The target is a plasmid stabilization protein from Hymenobacteraceae.

Target sequence: MAKKRIVWTKEARLDFKATLQFYNERDESSDYSRKLANEIFQIIEKLQDNFFLGRQTSDADIRVLVKGTFSIFYEIKEEEILILVIWDTRRNPDELKKYLT

Starting binder sequence: MSKETRKKAKKAKKKLKKLKKEVIKEINEALKKGVNPEKTKELKKEYNRFGRIFALLIEVDPEDSEKYLKGFIKFSKEVRKILKKLIEEHEAQ

A model of the two together, with the target as the first chain:
């Protein structure tokens, strides 16, 4: 079976970038954020030919892959794996409203 | 997971779904009136996507279900505010 391409929603890209920037500011260093980014990219890359690596959710189209405190929600599409959200369970969900418009 | 936590999560998910249905109905009514179709369709798409995500956050992290419900209520208020602005702009033309 052919590999699917990884596509990120705008919201997922911006949110993950903001998460990395938060840790850079907290630590006054990029050491943790680089390690986090590498770990997240590596497991997402595995989805290209391991579509069902994450567990099924109650939404038939959405699966979730857990890495540490992060939950990666994704959809399997015909030609792509769509990364919907990378959620840090320590975050306040009120922050998601900033991605409107 | 305790029985009480499961009950709270189920109740929160039910409230979330009811609110989502109400807001989607409002968005659809604006679409029927031709209110800025491009922006209103994108707002609907975004709202549906985040509604699904908030519901799943309750499912995977039910101990924080009230946090996710509160977040979705605030998210819905912002969506309604944006929709109201689009309607007002439409009616002013």
């Amino acid at each position: 079976m052919a590999k699917k391409r990884i596509v990120w929603t705008k919201e997922a890209r911006l949110d993950f970038k903001a998460t990395l920037q938060f840790y850079n500011e907290r630590d006054e260093s990029s050491d943790y954020s680089r390690k986090l980014a590498n770990e997240i990219f590596q497991i997402i890359e595995k989805l290209q030919d391991n579509f069902f690596l994450g567990r099924q959710t109650s939404d038939a189209d959405i699966r979730v892959l857990v890495k540490g405190t992060f939950s990666i929600f994704y959809e399997i599409k015909e030609e792509e794996i769509l990364i919907l959200v990378i959620w840090d369970t320590r975050r306040n969900p009120d922050e998601l409203k900033k991605y409107l418009t | 997971m305790s029985k009480e936590t499961r009950k709270k999560a189920k109740k929160a998910k039910k409230k979330l779904k009811k609110l989502k249905k109400e807001v989607i109905k409002e968005i659809n009514e604006a679409l029927k009136k031709g209110v800025n179709p491009e922006k209103t369709k994108e707002l609907k798409k975004e709202y549906n996507r985040f509604g699904r995500i908030f519901a799943l956050l309750i499912e995977v992290d039910p101990e924080d279900s009230e946090k996710y419900l509160k977040g979705f209520i605030k998210f819905s208020k912002e969506v309604r505010k944006i929709l109201k602005k689009l309607i007002e702009e439409h009616e002013a033309q």

All structures and binding changes described here are computational predictions, not experimental observations.

## Mutant 1: E46D/D61Y

The binder's Glu46, in helix 2, hydrogen-bonds to the backbone of target Thr101 but sits near the like-charged target Glu11. Its loop residue Asp61 only grazes target Thr89. Does E46D/D61Y raise predicted binding?

Result: It does, and this mutant becomes the parent sequence, the base for further changes. Asp46 loses the hydrogen bond and stays near Glu11. Tyr61 lies against target Ser71 and Thr89 and hydrogen-bonds to Ser71, while binder Tyr68 gains a hydrogen bond to target Trp87. The new tyrosine may explain the gain, but the paired changes cannot be credited separately.

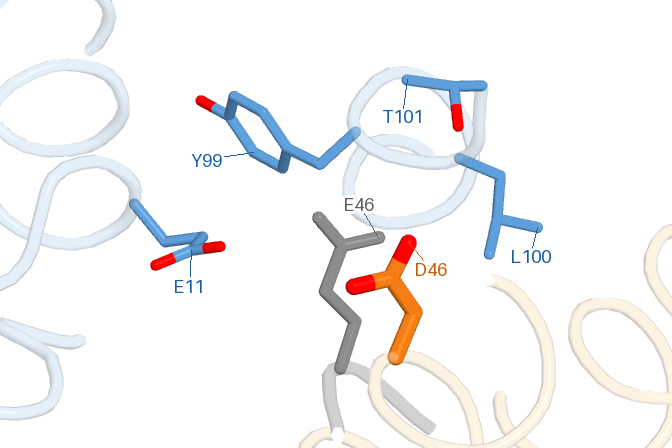
E46D, with the old side chain in gray, the new one in orange, and target Glu11, Tyr99, Leu100 and Thr101 in blue. Each close-up shows one of several predicted models, with close polar atoms joined by dashes; a bond that most other predictions lack is treated as absent in the text.

## Mutant 2: Y68R

Tyr68, in the binder's helix 3, rests on target Trp87 and Pro93 and hydrogen-bonds to the tryptophan. Is the effect of Y68R on predicted affinity positive, negative, or null?

Result: Strongly negative, so the parent sequence stays. The model cannot place this mutant reliably on the target. A flexible, charged arginine is probably a poor substitute for an aromatic ring on this largely nonpolar patch.

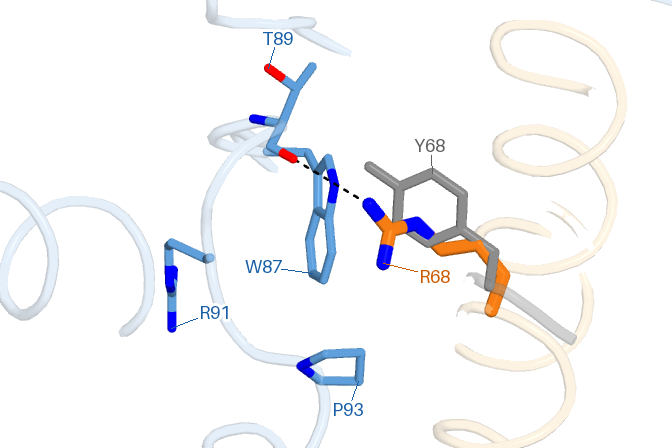
Y68R beside target Trp87, Thr89, Arg91 and Pro93.

## Mutant 3: Y68M

Methionine offers a nonpolar alternative to binder Tyr68 against target Trp87 and Pro93. Is Y68M expected to make a better or a worse binder?

Result: A worse one, in the model. Met68 still touches both residues, but the hydrogen bond to Trp87 disappears, as does one from binder Lys67 to the backbone of target Thr89. Nonpolar contact alone seems unable to replace tyrosine, which stays.

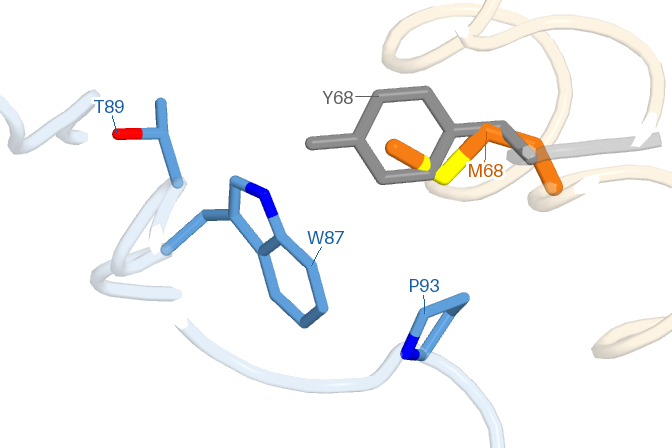
Y68M with target Trp87, Thr89 and Pro93.

## Mutant 4: V60S/V79W

Binder Val60, in helix 2, contacts target Val64 and Phe73, while binder Val79, in helix 3, meets target Leu100. Does V60S/V79W improve computed binding?

Result: It doesn't; it lowers it sharply, leaving no dependable bound structure, and the pair is dropped. Serine may give up useful hydrophobic contact, tryptophan may crowd Leu100, or both.

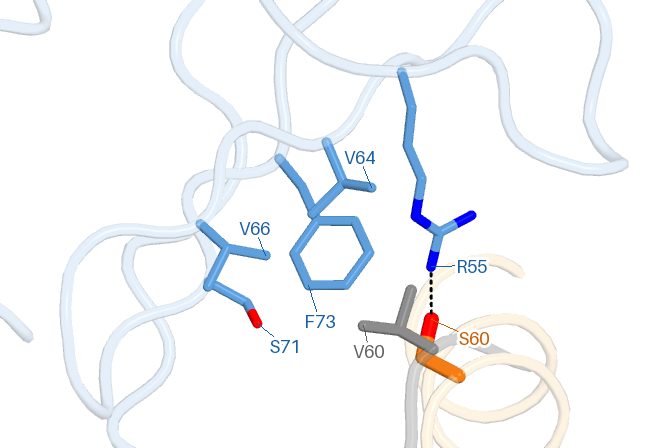
V60S among target Arg55, Val64, Val66, Ser71 and Phe73.

## Mutant 5: E42K/E59Q

In the binder's helix 2, Glu42 just brushes target Thr101. Binder Glu59 lies against target Thr57 and Ser58, hydrogen-bonding to the serine's backbone and side chain. Which way, if any, does E42K/E59Q move predicted affinity?

Result: Down, so neither change is kept. Lys42 only skims target Tyr99 and Thr101, and Gln59 preserves the glutamate's contacts, though binder Leu56 loses touch with target Asp59. These small differences don't clearly explain the drop.

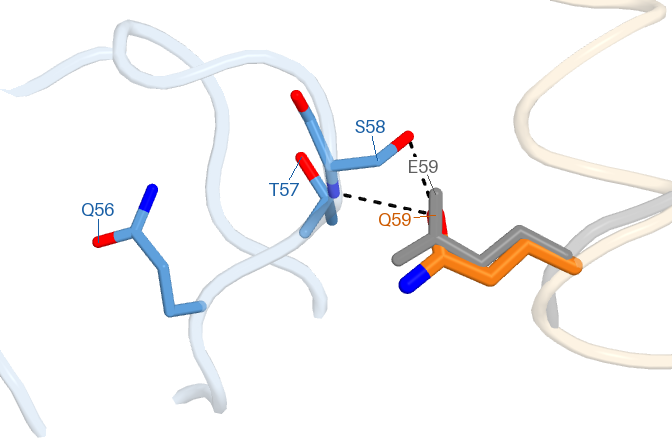
E59Q next to target Gln56, Thr57 and Ser58.

## Mutant 6: F50Y

Phe50, in the binder's helix 2, nestles against target Glu11, Leu96 and Tyr99. Does adding a hydroxyl with F50Y give a better or a worse predicted binder?

Result: Neither; it stays comparable, and the parent sequence is retained. Tyr50 keeps only the Leu96 contact, and binder Phe75 loses its own contact with that leucine. The site appears to tolerate some rearrangement.

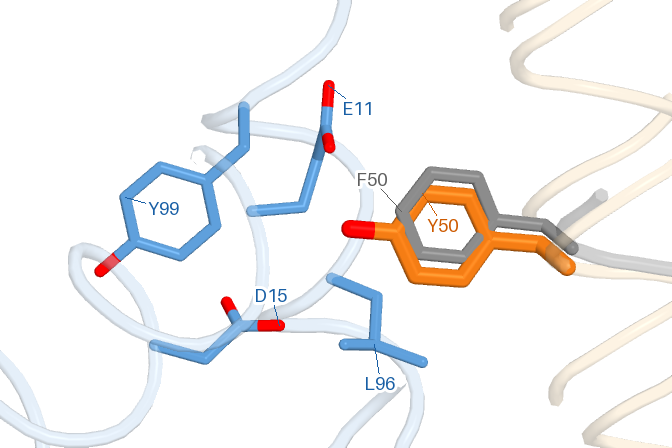
F50Y with target Glu11, Asp15, Leu96 and Tyr99.

## Mutant 7: I53E/Y61T

Binder Ile53, in helix 2, sits on target Val85. Binder Tyr61 covers target Ser71 and Thr89, hydrogen-bonding to the serine. Does I53E/Y61T strengthen modelled binding?

Result: It doesn't; it weakens it greatly, and the mutant is set aside without a trustworthy placement. Glutamate probably brings a charge onto a nonpolar strand surface, and threonine is likely too short to reach as tyrosine does. Either could be responsible.

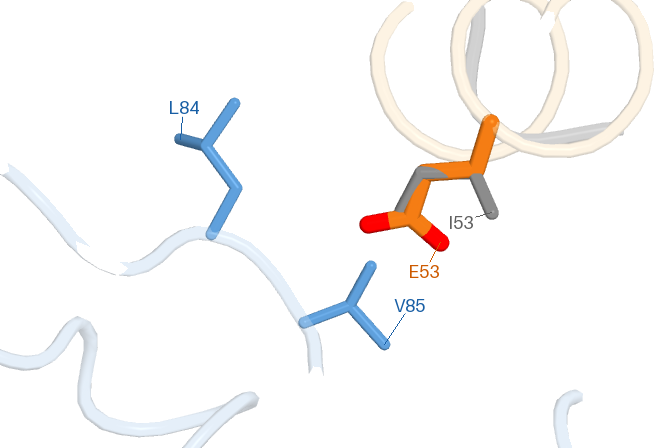
I53E, overlaid on the parent's pose, with target Leu84 and Val85.

## Mutant 8: Y68F

Binder Tyr68 presses its ring against target Trp87 and Pro93 and hydrogen-bonds to Trp87. Is the predicted effect of Y68F, which removes only the hydroxyl, positive, negative, or null?

Result: Negative, so tyrosine stays. Phe68 keeps the ring contacts, and binder Tyr61 now reaches Trp87. However, the hydrogen bond to Trp87 is gone, binder Lys67 loses its bond to target Thr89, and binder Phe75 leaves target Leu96. Together with Y68M, this suggests that the hydroxyl helps hold the surrounding interface in place.

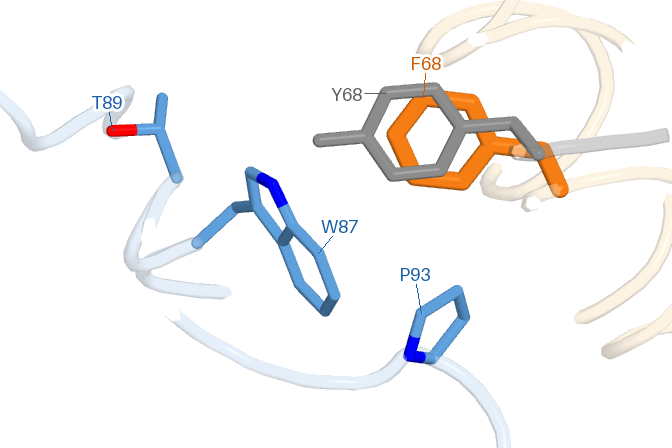
Y68F against target Trp87, Thr89 and Pro93.

## Mutant 9: Y61F

Binder Tyr61 also combines packing, on target Ser71 and Thr89, with a hydrogen bond, to Ser71. Should we expect a better or a worse binder from Y61F?

Result: The prediction is a worse binder, and the change is discarded. Phe61 touches the same residues but cannot make the hydrogen bond. With no other contact altered, the hydroxyl looks like a real contributor.

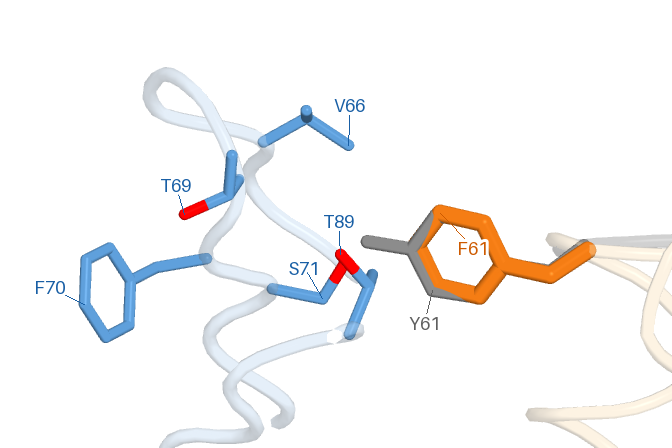
Y61F near target Val66, Thr69, Phe70, Ser71 and Thr89.

## Mutant 10: R52E

Arg52, in the binder's helix 2, forms salt bridges with target Asp59 and Glu75 and leans on target Ile62. Does reversing its charge with R52E raise predicted binding?

Result: It doesn't; it lowers it. Glu52 loses those contacts and puts a negative charge near Asp59, which binder Leu56 no longer touches. This acidic patch apparently prefers a positive partner, and arginine remains.

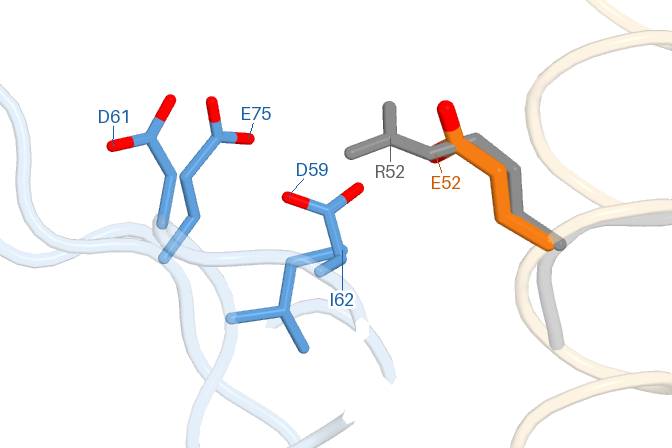
R52E facing target Asp59, Asp61, Ile62 and Glu75.

## Mutant 11: E59L/Y68F

Binder Glu59 hydrogen-bonds to target Ser58, and binder Tyr68 to target Trp87. Is the effect of E59L/Y68F on computed affinity positive, negative, or null?

Result: Very negative, with no reliable complex predicted, so the parent sequence stands. Neither new side chain can form those hydrogen bonds. Because Y68F alone costs less, E59L probably adds harm of its own by releasing Ser58.

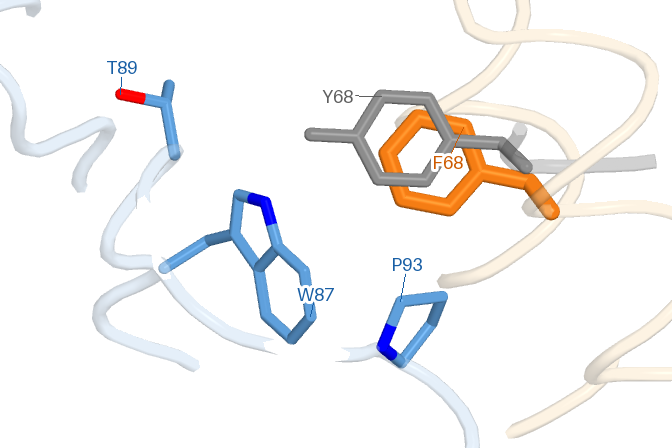
The Y68F change with target Trp87, Thr89 and Pro93.

## Mutant 12: D46V

Binder Asp46 sits close to target Glu11, and both are negatively charged. Does the model see D46V as a better or a worse binder?

Result: A better binder, and it becomes the parent sequence. Val46 rests against Glu11, and binder Arg49 gains contact with target Thr9, although binder Phe50 loses target Tyr99. Valine probably relieves charge repulsion while offering a nonpolar surface to the carbons of the glutamate side chain.

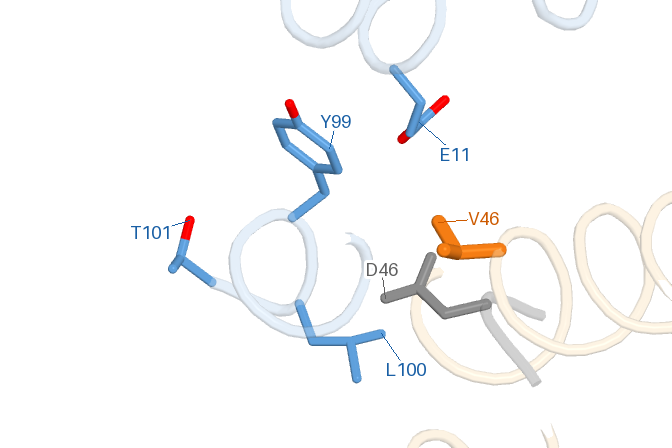
D46V beside target Glu11, Tyr99, Leu100 and Thr101.

## Mutant 13: F50W

Binder Phe50 now touches target Glu11 and Leu96. Does the larger ring of F50W increase predicted binding?

Result: It doesn't; binding is essentially flat, and phenylalanine stays. Trp50 reaches target Val85, Trp87, Leu96 and Tyr99, and binder Phe54 picks up Trp87. Meanwhile, the Glu11 contact goes, as does the salt bridge from binder Arg52 to target Glu75. The gains and losses may cancel.

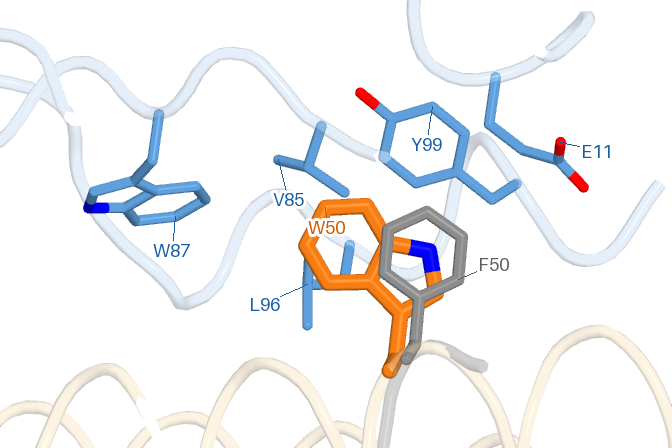
F50W among target Glu11, Val85, Trp87, Leu96 and Tyr99.

## Mutant 14: V79A

Val79, in the binder's helix 3, abuts target Leu100. Is the effect of trimming it with V79A on modelled affinity positive, negative, or null?

Result: Strongly positive, making this the parent sequence. Ala79 still touches Leu100, and new contacts form between binder Tyr47 and Leu100, binder Phe50 and target Tyr99, and binder Ile82 and target Thr101. The smaller side chain likely lets the target's C-terminal end settle closer. Alanine also suits a helix better than valine does.

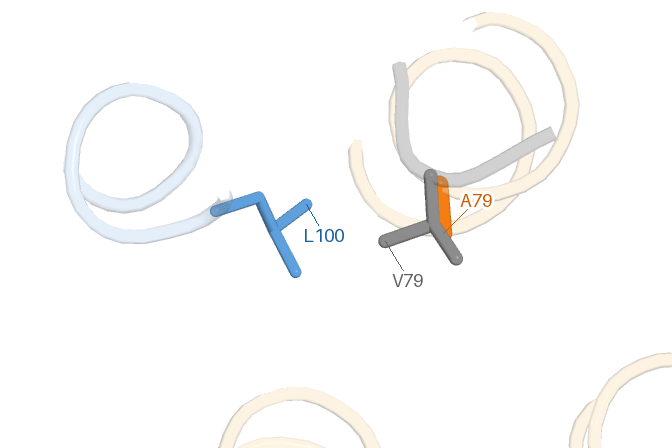
V79A next to target Leu100.

## Mutant 15: F75V/I82V

On the same binder helix, Phe75 spans target Leu96, Lys97 and Leu100, while Ile82 meets target Leu100 and Thr101. Is shrinking both with F75V/I82V predicted to give a better or a worse binder?

Result: Neither; it is about the same and is not adopted. Val75 keeps only Lys97, and Val82 scarcely reaches the target. Binder Tyr47 and Ala79 lose Leu100, but binder Phe50 gains it, and binder Glu42 is no longer near the like-charged target Glu11. These shifts may compensate, though the contacts don't fully explain the tolerance.

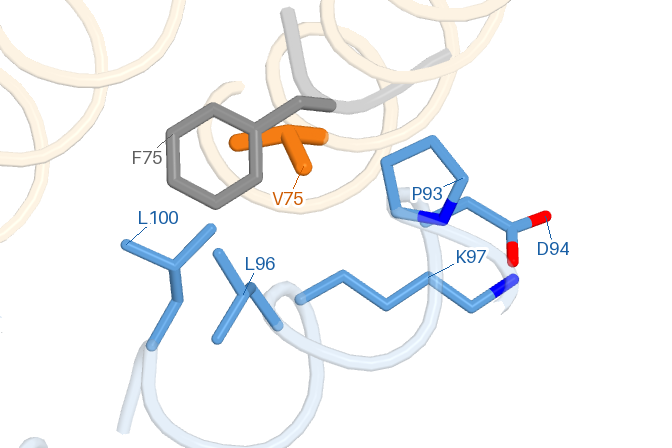
F75V with target Pro93, Asp94, Leu96, Lys97 and Leu100.

## Mutant 16: L57N/E59R

Binder Leu57, in helix 2, lies against target Phe73 and Trp87, and binder Glu59 hydrogen-bonds to target Ser58. Does L57N/E59R raise expected binding?

Result: It doesn't; it lowers it steeply. No convincing bound arrangement emerges, and the pair is rejected. Asparagine is probably too polar for the aromatic patch, and arginine's side chain cannot accept hydrogen bonds as glutamate's does. Their separate costs are unknown.

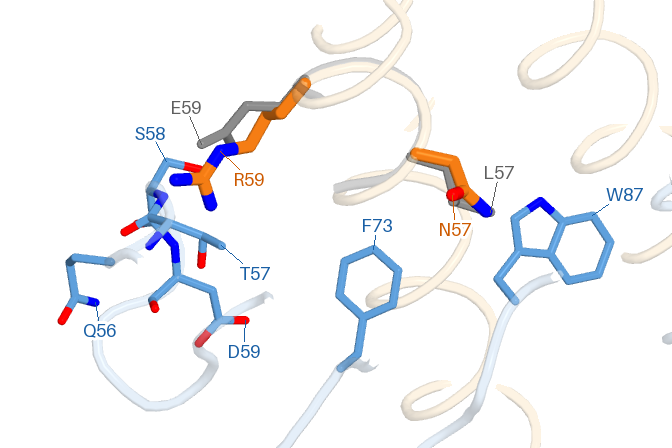
L57N/E59R, overlaid on the parent's pose, with target Thr57, Ser58, Asp59, Phe73 and Trp87.

## Mutant 17: K74A

Lys74, in the binder's helix 3, touches target Asp94 and forms a salt bridge with it. Is the effect of K74A on predicted affinity positive, negative, or null?

Result: About null, so the parent sequence is unchanged. Ala74 makes only glancing contact with target Asp94 and Lys97. The salt bridge seems to add little, perhaps because water competes for both charges.

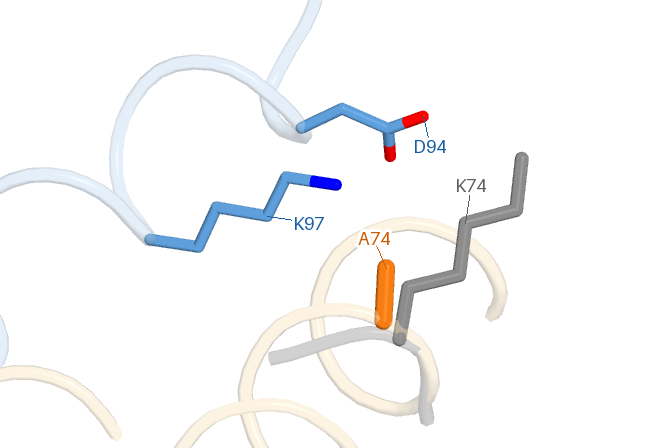
K74A near target Asp94 and Lys97.

## The resulting design

The best design overall is mutant 14, which carries E46V/D61Y/V79A relative to the start and is predicted to bind far better.

Final binder sequence: MSKETRKKAKKAKKKLKKLKKEVIKEINEALKKGVNPEKTKELKKVYNRFGRIFALLIEVYPEDSEKYLKGFIKFSKEARKILKKLIEEHEAQ

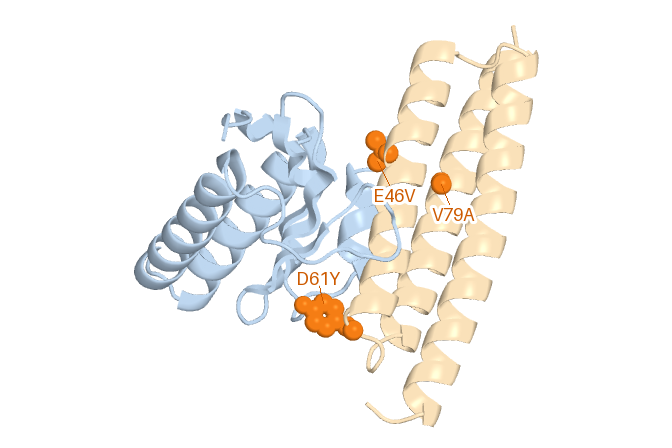
The whole final complex, with the target in pale blue, the binder in pale orange, and the E46V/D61Y/V79A side chains as orange spheres.

## What this target wants

The predictions favor tyrosines at binder positions 61 and 68, where each combines ring packing with a hydrogen bond, to target Ser71 and Trp87 respectively. Even phenylalanine falls short at either site. They also favor a nonpolar face on helix 2, with Ile53, Leu57 and Val60 toward the target's strands, and Glu59 to bond with target Ser58, although that evidence comes from paired changes.

Charge and size should suit the local surface. The model prefers a positive Arg52 beside target Asp59 and Glu75, an uncharged Val46 beside target Glu11, and a small Ala79 against target Leu100. Binder position 50 accepts phenylalanine, tyrosine or tryptophan, and positions 74, 75 and 82 tolerate smaller side chains.

The predictions argue against acidic residues beside the target's acidic ones, polar residues on its hydrophobic patches, loss of either tyrosine hydroxyl, and bulk at binder position 79.